# A nanobody against YmgB/AriR, substitution by substitution

The site on this target, the biofilm development protein YmgB/AriR from Nostocales, is largely helical and mixes aliphatic and aromatic side chains with arginine, histidine and threonine. The chemical problem is to shield its oily surfaces from water without crowding them or stranding polar groups. All structures and binding outcomes here are computed, and none is measured.

Target: MNSPALLYPSISTPAETAVKKIVDKIISSGIMSRQDHTLLTSTILANGDLTEGERRLINRVFDHIQTGQLKLSDW

Starting nanobody: QVQLQESGGGLVQAGGSLKLSCTASGLTFGNFFLGWFRQIARKKREFVASISTGGGRTNYLDSVKGRFIISRDDAKNTLYLQMNSLKPEDTAVYYCAANLLGIGYRIAESYNYWGQGTQVTVSS

This is the structural model for those sequences.
């Protein structure tokens, strides 16, 4: 017998998926351009209230800047 | 609809004080790094002060350190700038701004939302 909880989907919204793609690209490249920053922030803000998933993604970007793993270019 | 609105500007004698306020609607300040910029005619907006999410870190333009104090009250959705020992060179339009990522907090282009500005005039 299947529990309803096992059928309960863990859904990433299309909006959170779009933000994750942008963040993953930025982090993998090691460089955040002004264009990347604009695209990332406009995408997040178009979604309305900040979600927990988006907050975690923002924190990842910030942490990579703080540790020097991500450089700012064209700023 | 997001709106940031500054208040508290005006005319003040050199050596005097003013306290600026900025209140937001349609936006929860608690999620943002916040900053003050100022602009003299025909010049770029100049960074004045910033305050981190939670208020734990502040940064200041060197020429205002010790005279200006930035603070935030997230329960009131309000940002403040206490301006003491004002000088004529502090005369400018002062802008409140919100920066989602907190990255490039000295750079105006890093801020996502802006107020309309409030005039501060310091006479000698």

Numbering runs sequentially along each chain, not by an antibody scheme. Substitutions are always in the nanobody, where positions 31–33 lie in the CDR1 loop and 100–113 in CDR3. Each trial is compared with the working design, the best so far.

## Trial 1: L100G

L100 in CDR3 rests against the target's T41, I44, L45 and I58. What happens when glycine removes its side chain?

Result: Predicted affinity is far lower, and the model finds no reliable binding position. Glycine probably leaves this hydrophobic patch uncovered and may also loosen the loop. L100 stays.

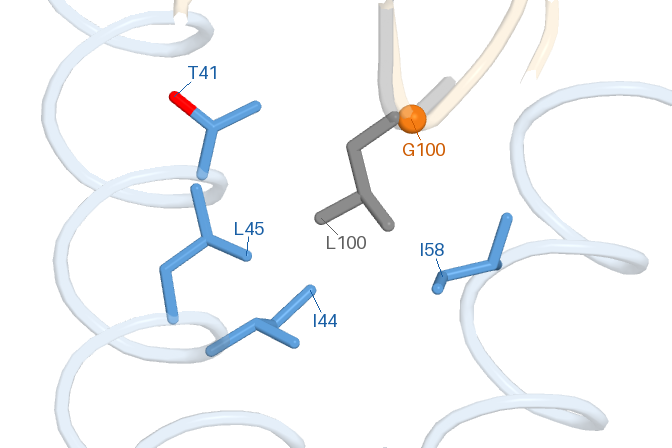
L100G laid onto the earlier design's pose near target T41, I44, L45 and I58, with the old side chain gray, the new one orange and target residues blue. The close-ups each come from a single predicted structure, whose polar contacts are dashed; some don't hold up in repeat predictions, and the text doesn't count them.

## Trial 2: L101F

The neighboring L101 contacts target H37, L40, T41 and I58. How does phenylalanine, hydrophobic but larger, compare?

Result: The calculation strongly disfavors it and yields no convincing complex. A rigid ring may not fit the space that leucine occupies between the helices, so L101 is kept.

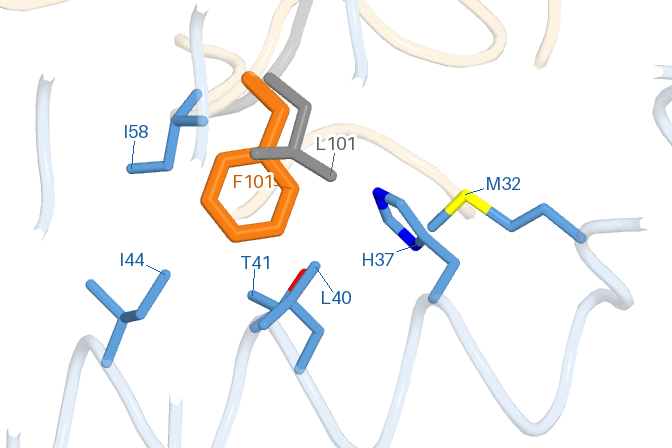
L101F with target H37, L40, T41 and I58.

## Trial 3: G104L

G104 in CDR3 only grazes target W75. What does a leucine side chain do here?

Result: The predicted effect is positive, and G104L enters the working design. L104 lies against target L72 and W75, while the nanobody's E109 gains contact with target R34. The likely benefit is burial of nonpolar surface that glycine cannot cover.

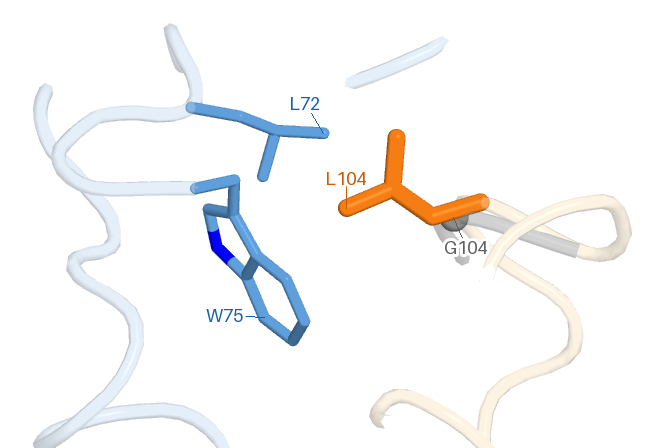
G104L with target L72 and W75.

## Trial 4: S110G

S110, later in CDR3, sits against target W75. What follows from trimming it to glycine?

Result: Predicted affinity is higher, and S110G is carried forward. G110 just brushes target H37, and the nanobody's E109 moves from target R34 to W75. Removing the side chain may give the loop the room or backbone freedom to settle differently.

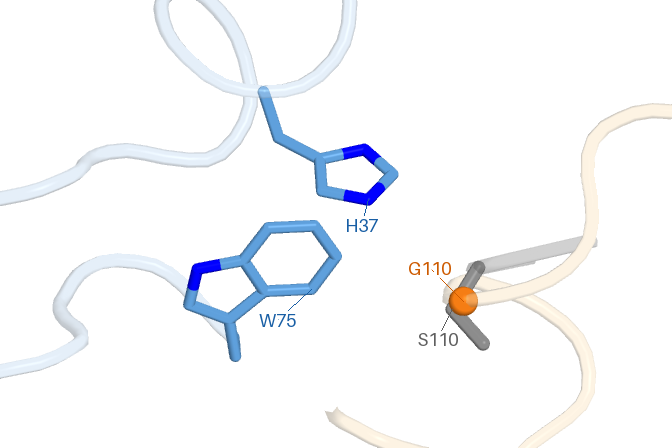
S110G with target H37 and W75.

## Trial 5: F33E and L104D

F33 in CDR1 touches target F62, and L104 covers target L72 and W75. How does the design respond to acids at both positions?

Result: The pair is heavily disfavored by the calculation, which cannot place the nanobody with confidence. Burying carboxylates against hydrophobic groups is costly, a plausible cause, though the two substitutions cannot be judged separately. Neither is kept.

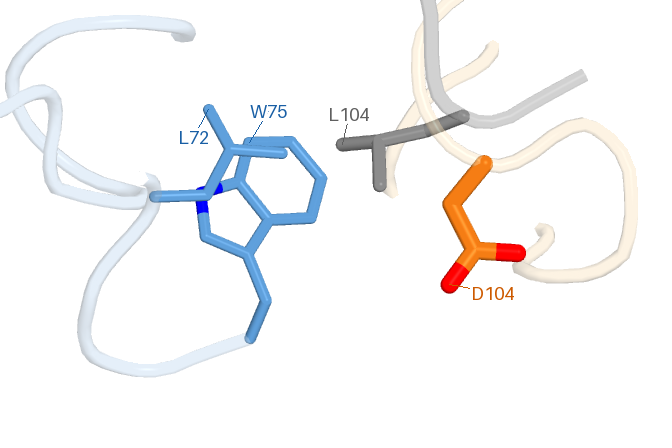
L104D with target L72 and W75.

## Trial 6: N31L and G110R

N31 in CDR1 contacts target L50 and hydrogen-bonds through its backbone to target R55, while G110 skims target H37. What do leucine and arginine bring?

Result: The predicted effect is strongly negative, with no dependable pose, and both are dropped. Leucine removes a polar amide and arginine adds bulk and charge; either could be responsible.

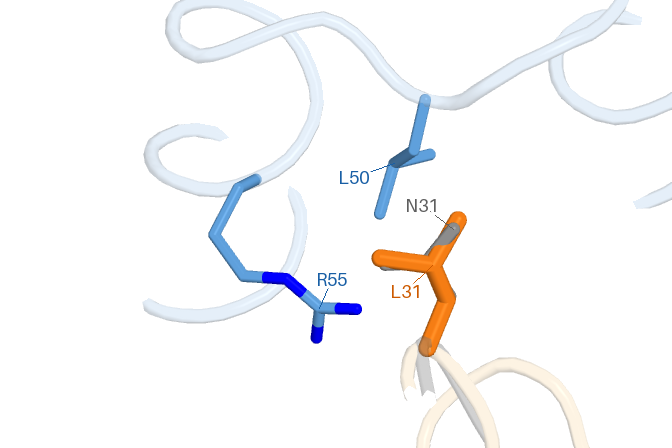
N31L laid onto the earlier design's pose near target L50 and R55.

## Trial 7: L101P

In the working design, L101 meets target L40, T41 and I58. How does proline fare in its place?

Result: Predicted affinity falls sharply, and the binding position becomes uncertain. Proline has a shorter reach and restricts the backbone, so it probably cannot reproduce leucine's fit. L101 remains.

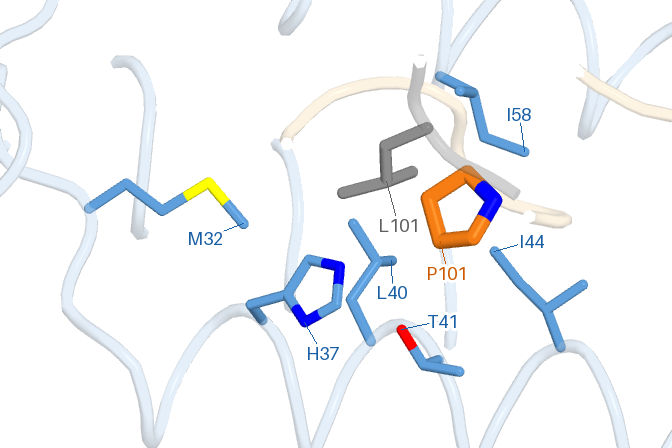
L101P with target L40, T41 and I58.

## Trial 8: F32L and L101D

F32 in CDR1 leans on target L45, and L101 on target L40, T41 and I58. What is the effect of leucine at 32 with aspartate at 101?

Result: The calculation strongly disfavors the combination and settles on no trustworthy pose. A charge in the largely nonpolar space around 101 is a natural suspect, but losing the F32 ring may matter too. Both are discarded.

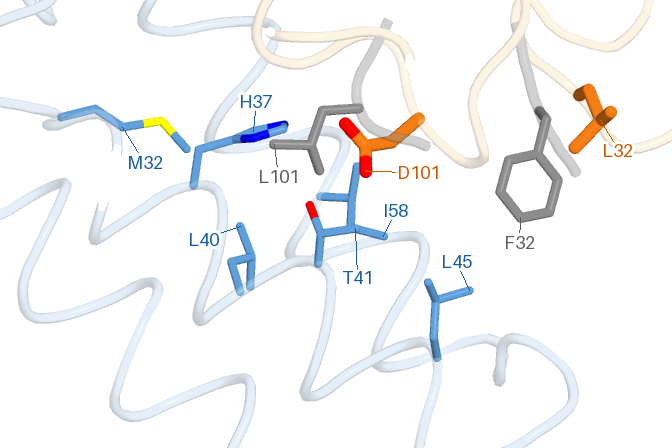
L101D and F32L with target L40, T41, L45 and I58.

## Trial 9: L100T

L100 spans target T41, I44, L45 and I58. What changes with threonine, which is shorter and carries a hydroxyl?

Result: Predicted affinity is much lower, again without a credible complex, so L100 stays. Taken with glycine, this suggests that the patch needs leucine's nonpolar reach.

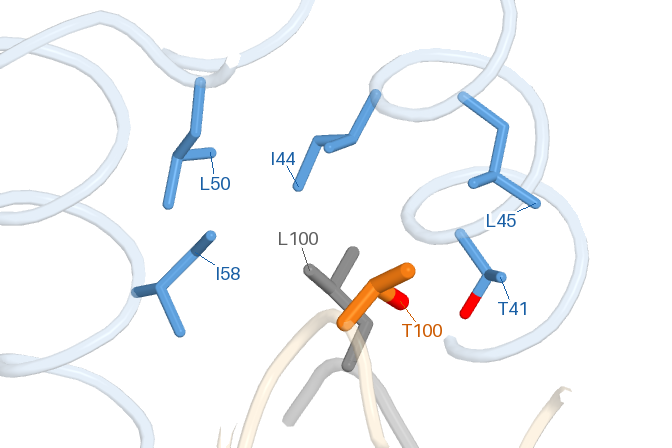
L100T with target T41, I44, L45 and I58.

## Trial 10: L104S

L104 lies across target L72 and W75. How does a small, polar serine compare?

Result: The predicted effect is negative, and L104 is retained. S104 still touches W75 but not L72. The nanobody's I103 gains target M32 and its E109 gains target R34, yet these apparently do not make up for the lost hydrophobic cover.

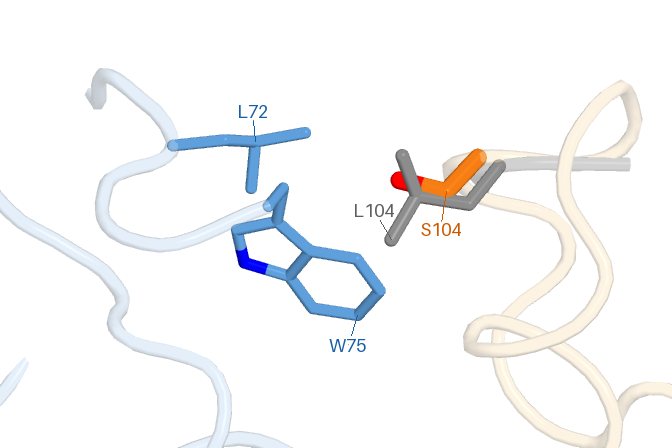
L104S with target L72 and W75.

## Trial 11: L104M

What if L104's place against target L72 and W75 goes to methionine, an unbranched hydrophobic residue of similar size?

Result: The calculation disfavors it by a wide margin, and it is not adopted. M104 touches both of the same residues, and the nanobody's I103 gains target M32, so the contacts do not explain the drop. Hydrophobicity alone seems insufficient here.

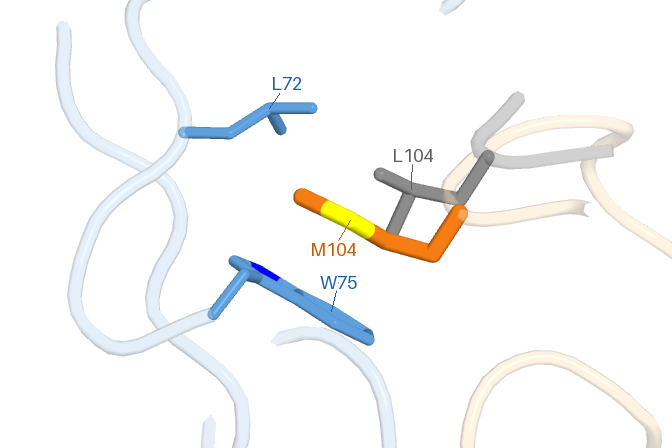
L104M with target L72 and W75.

## Trial 12: G110Y and N112L

G110 lightly touches target H37. N112, also in CDR3, hydrogen-bonds to target T41 and rests on T41 and L45. What happens with tyrosine and leucine in these places?

Result: Predicted affinity is far lower, and no well-defined pose emerges. Leucine cannot make a side-chain hydrogen bond, and tyrosine may crowd the loop, but their shares are unknown. The working design is unchanged.

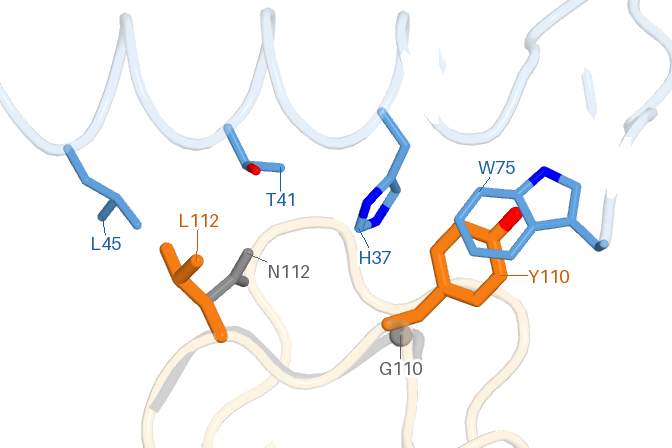
N112L and G110Y laid onto the earlier design's pose near target H37, T41, L45 and W75.

## Trial 13: F33L and A108P

F33 contacts target F62, whereas A108 in CDR3 has no consistent target partner. What comes of leucine at 33 and proline at 108?

Result: The pair is favored by the calculation, and both join the working design. Neither new residue holds a persistent contact with the target, so direct contacts do not account for the gain. Proline might steady CDR3, or leucine might give it room, but neither is tested alone.

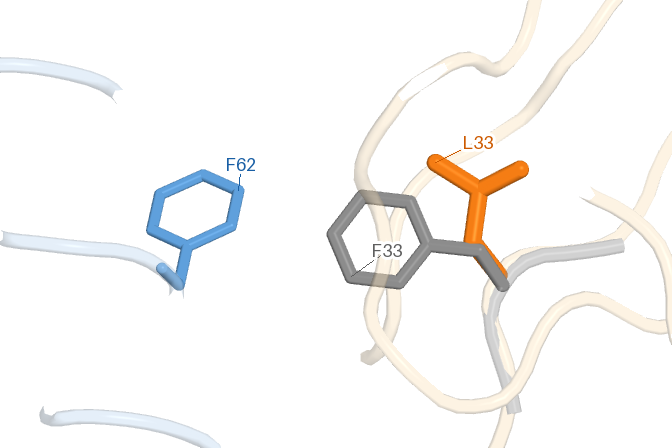
F33L with target F62.

## Trial 14: N31L

N31 still touches target L50 and makes its backbone hydrogen bond to target R55. What does leucine do without a partner substitution?

Result: The predicted effect is large and negative, so N31 stays. L31 keeps the bond to R55, which needs no particular side chain, but loses L50 despite being more hydrophobic. Asparagine's compact amide may suit this spot better. N31L could thus explain trial 6, leaving G110R unresolved.

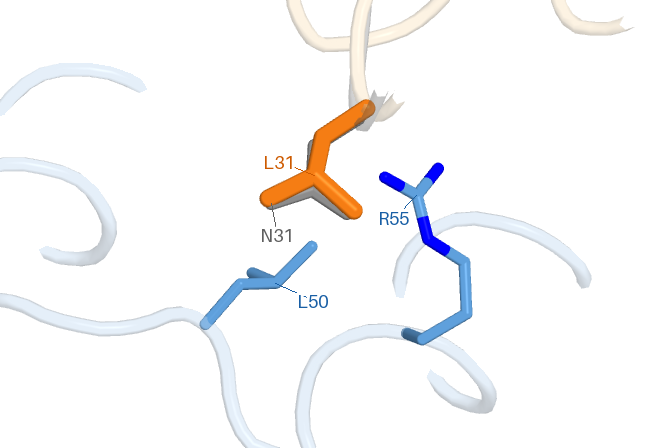
N31L with target L50 and R55.

## Trial 15: L101I

L101 nestles against target L40, T41 and I58. How does its isomer, isoleucine, perform?

Result: Predicted affinity is lower, and leucine is kept. I101 holds T41 and I58 but loses L40. Branching closer to the backbone probably puts the same bulk in a less useful place, consistent with a shape-selective pocket.

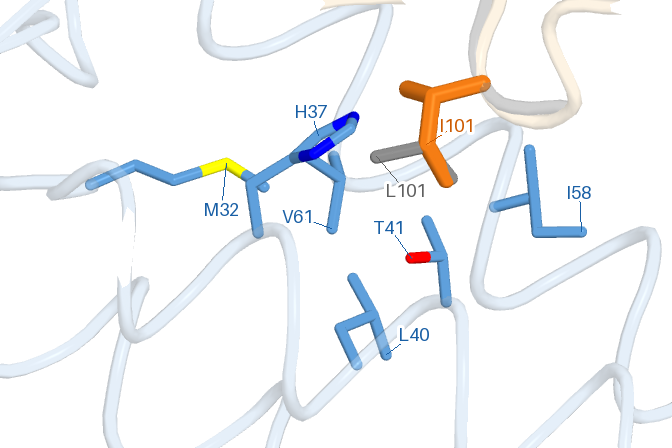
L101I with target L40, T41 and I58.

## Trial 16: L104F and G110P

L104 covers target L72 and W75, and G110 makes glancing contact with target H37. What do phenylalanine and proline do together?

Result: The calculation strongly disfavors them, and neither is kept. F104 contacts L72 but loses W75, which P110 now touches. The nanobody's L101 gains target H37, and its N31 gains a hydrogen bond to target R55. Despite these additions, the ring at 104, the stiffer backbone at 110, or both may impair the fit.

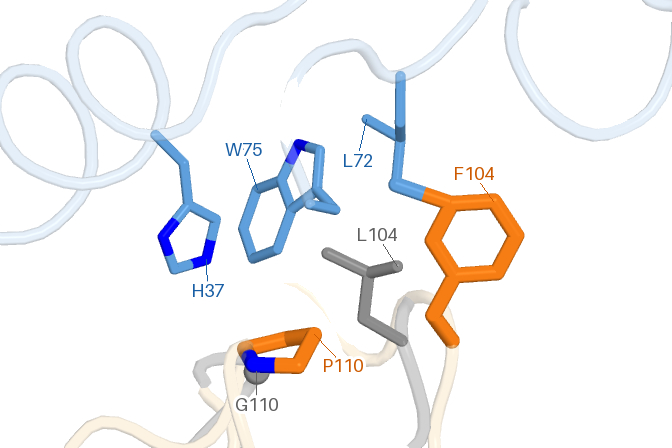
L104F and G110P with target H37, L72 and W75.

## The resulting design

The best design overall comes from trial 13 and carries F33L, G104L, A108P and S110G. Its modelled interface is confident, and its predicted affinity is far higher than that of the starting nanobody.

Final nanobody: QVQLQESGGGLVQAGGSLKLSCTASGLTFGNFLLGWFRQIARKKREFVASISTGGGRTNYLDSVKGRFIISRDDAKNTLYLQMNSLKPEDTAVYYCAANLLGILYRIPEGYNYWGQGTQVTVSS

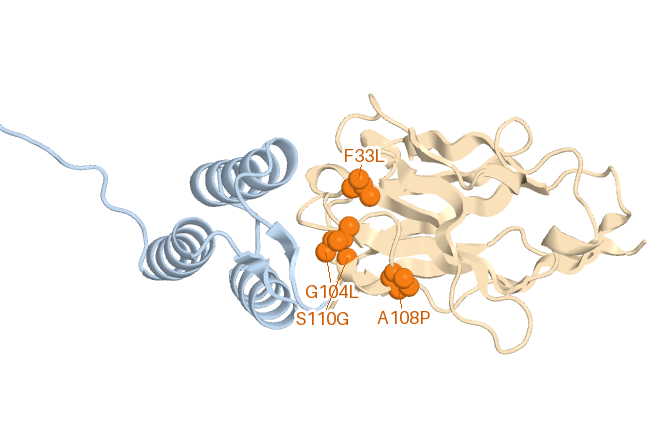
The final complex, with the target pale blue, the nanobody pale orange and side chains that differ from the start as orange spheres.

## What this target wants

The predictions favor a hydrophobic CDR3 with particular shapes: L100 on target T41, I44, L45 and I58, L101 on target L40, T41 and I58, and L104 on target L72 and W75. Leucine leads every alternative tried at these positions. The nanobody's I103 covers target F62 and I65, its E109 meets target W75, and its F32 and Y113 flank target L45, though no trial isolates their value.

The favored design also keeps the nanobody's polar N31 by target L50 and R55, and N112 hydrogen-bonded to target T41. Glycine is preferred to serine at 110, and L33 with P108 is favored as a pair.

The calculations argue against shortening L100, reshaping L101, placing serine or methionine at 104, or putting leucine at 31. Acids facing the hydrophobic patches and larger residues at 110 also look unpromising, although that evidence comes only from paired substitutions.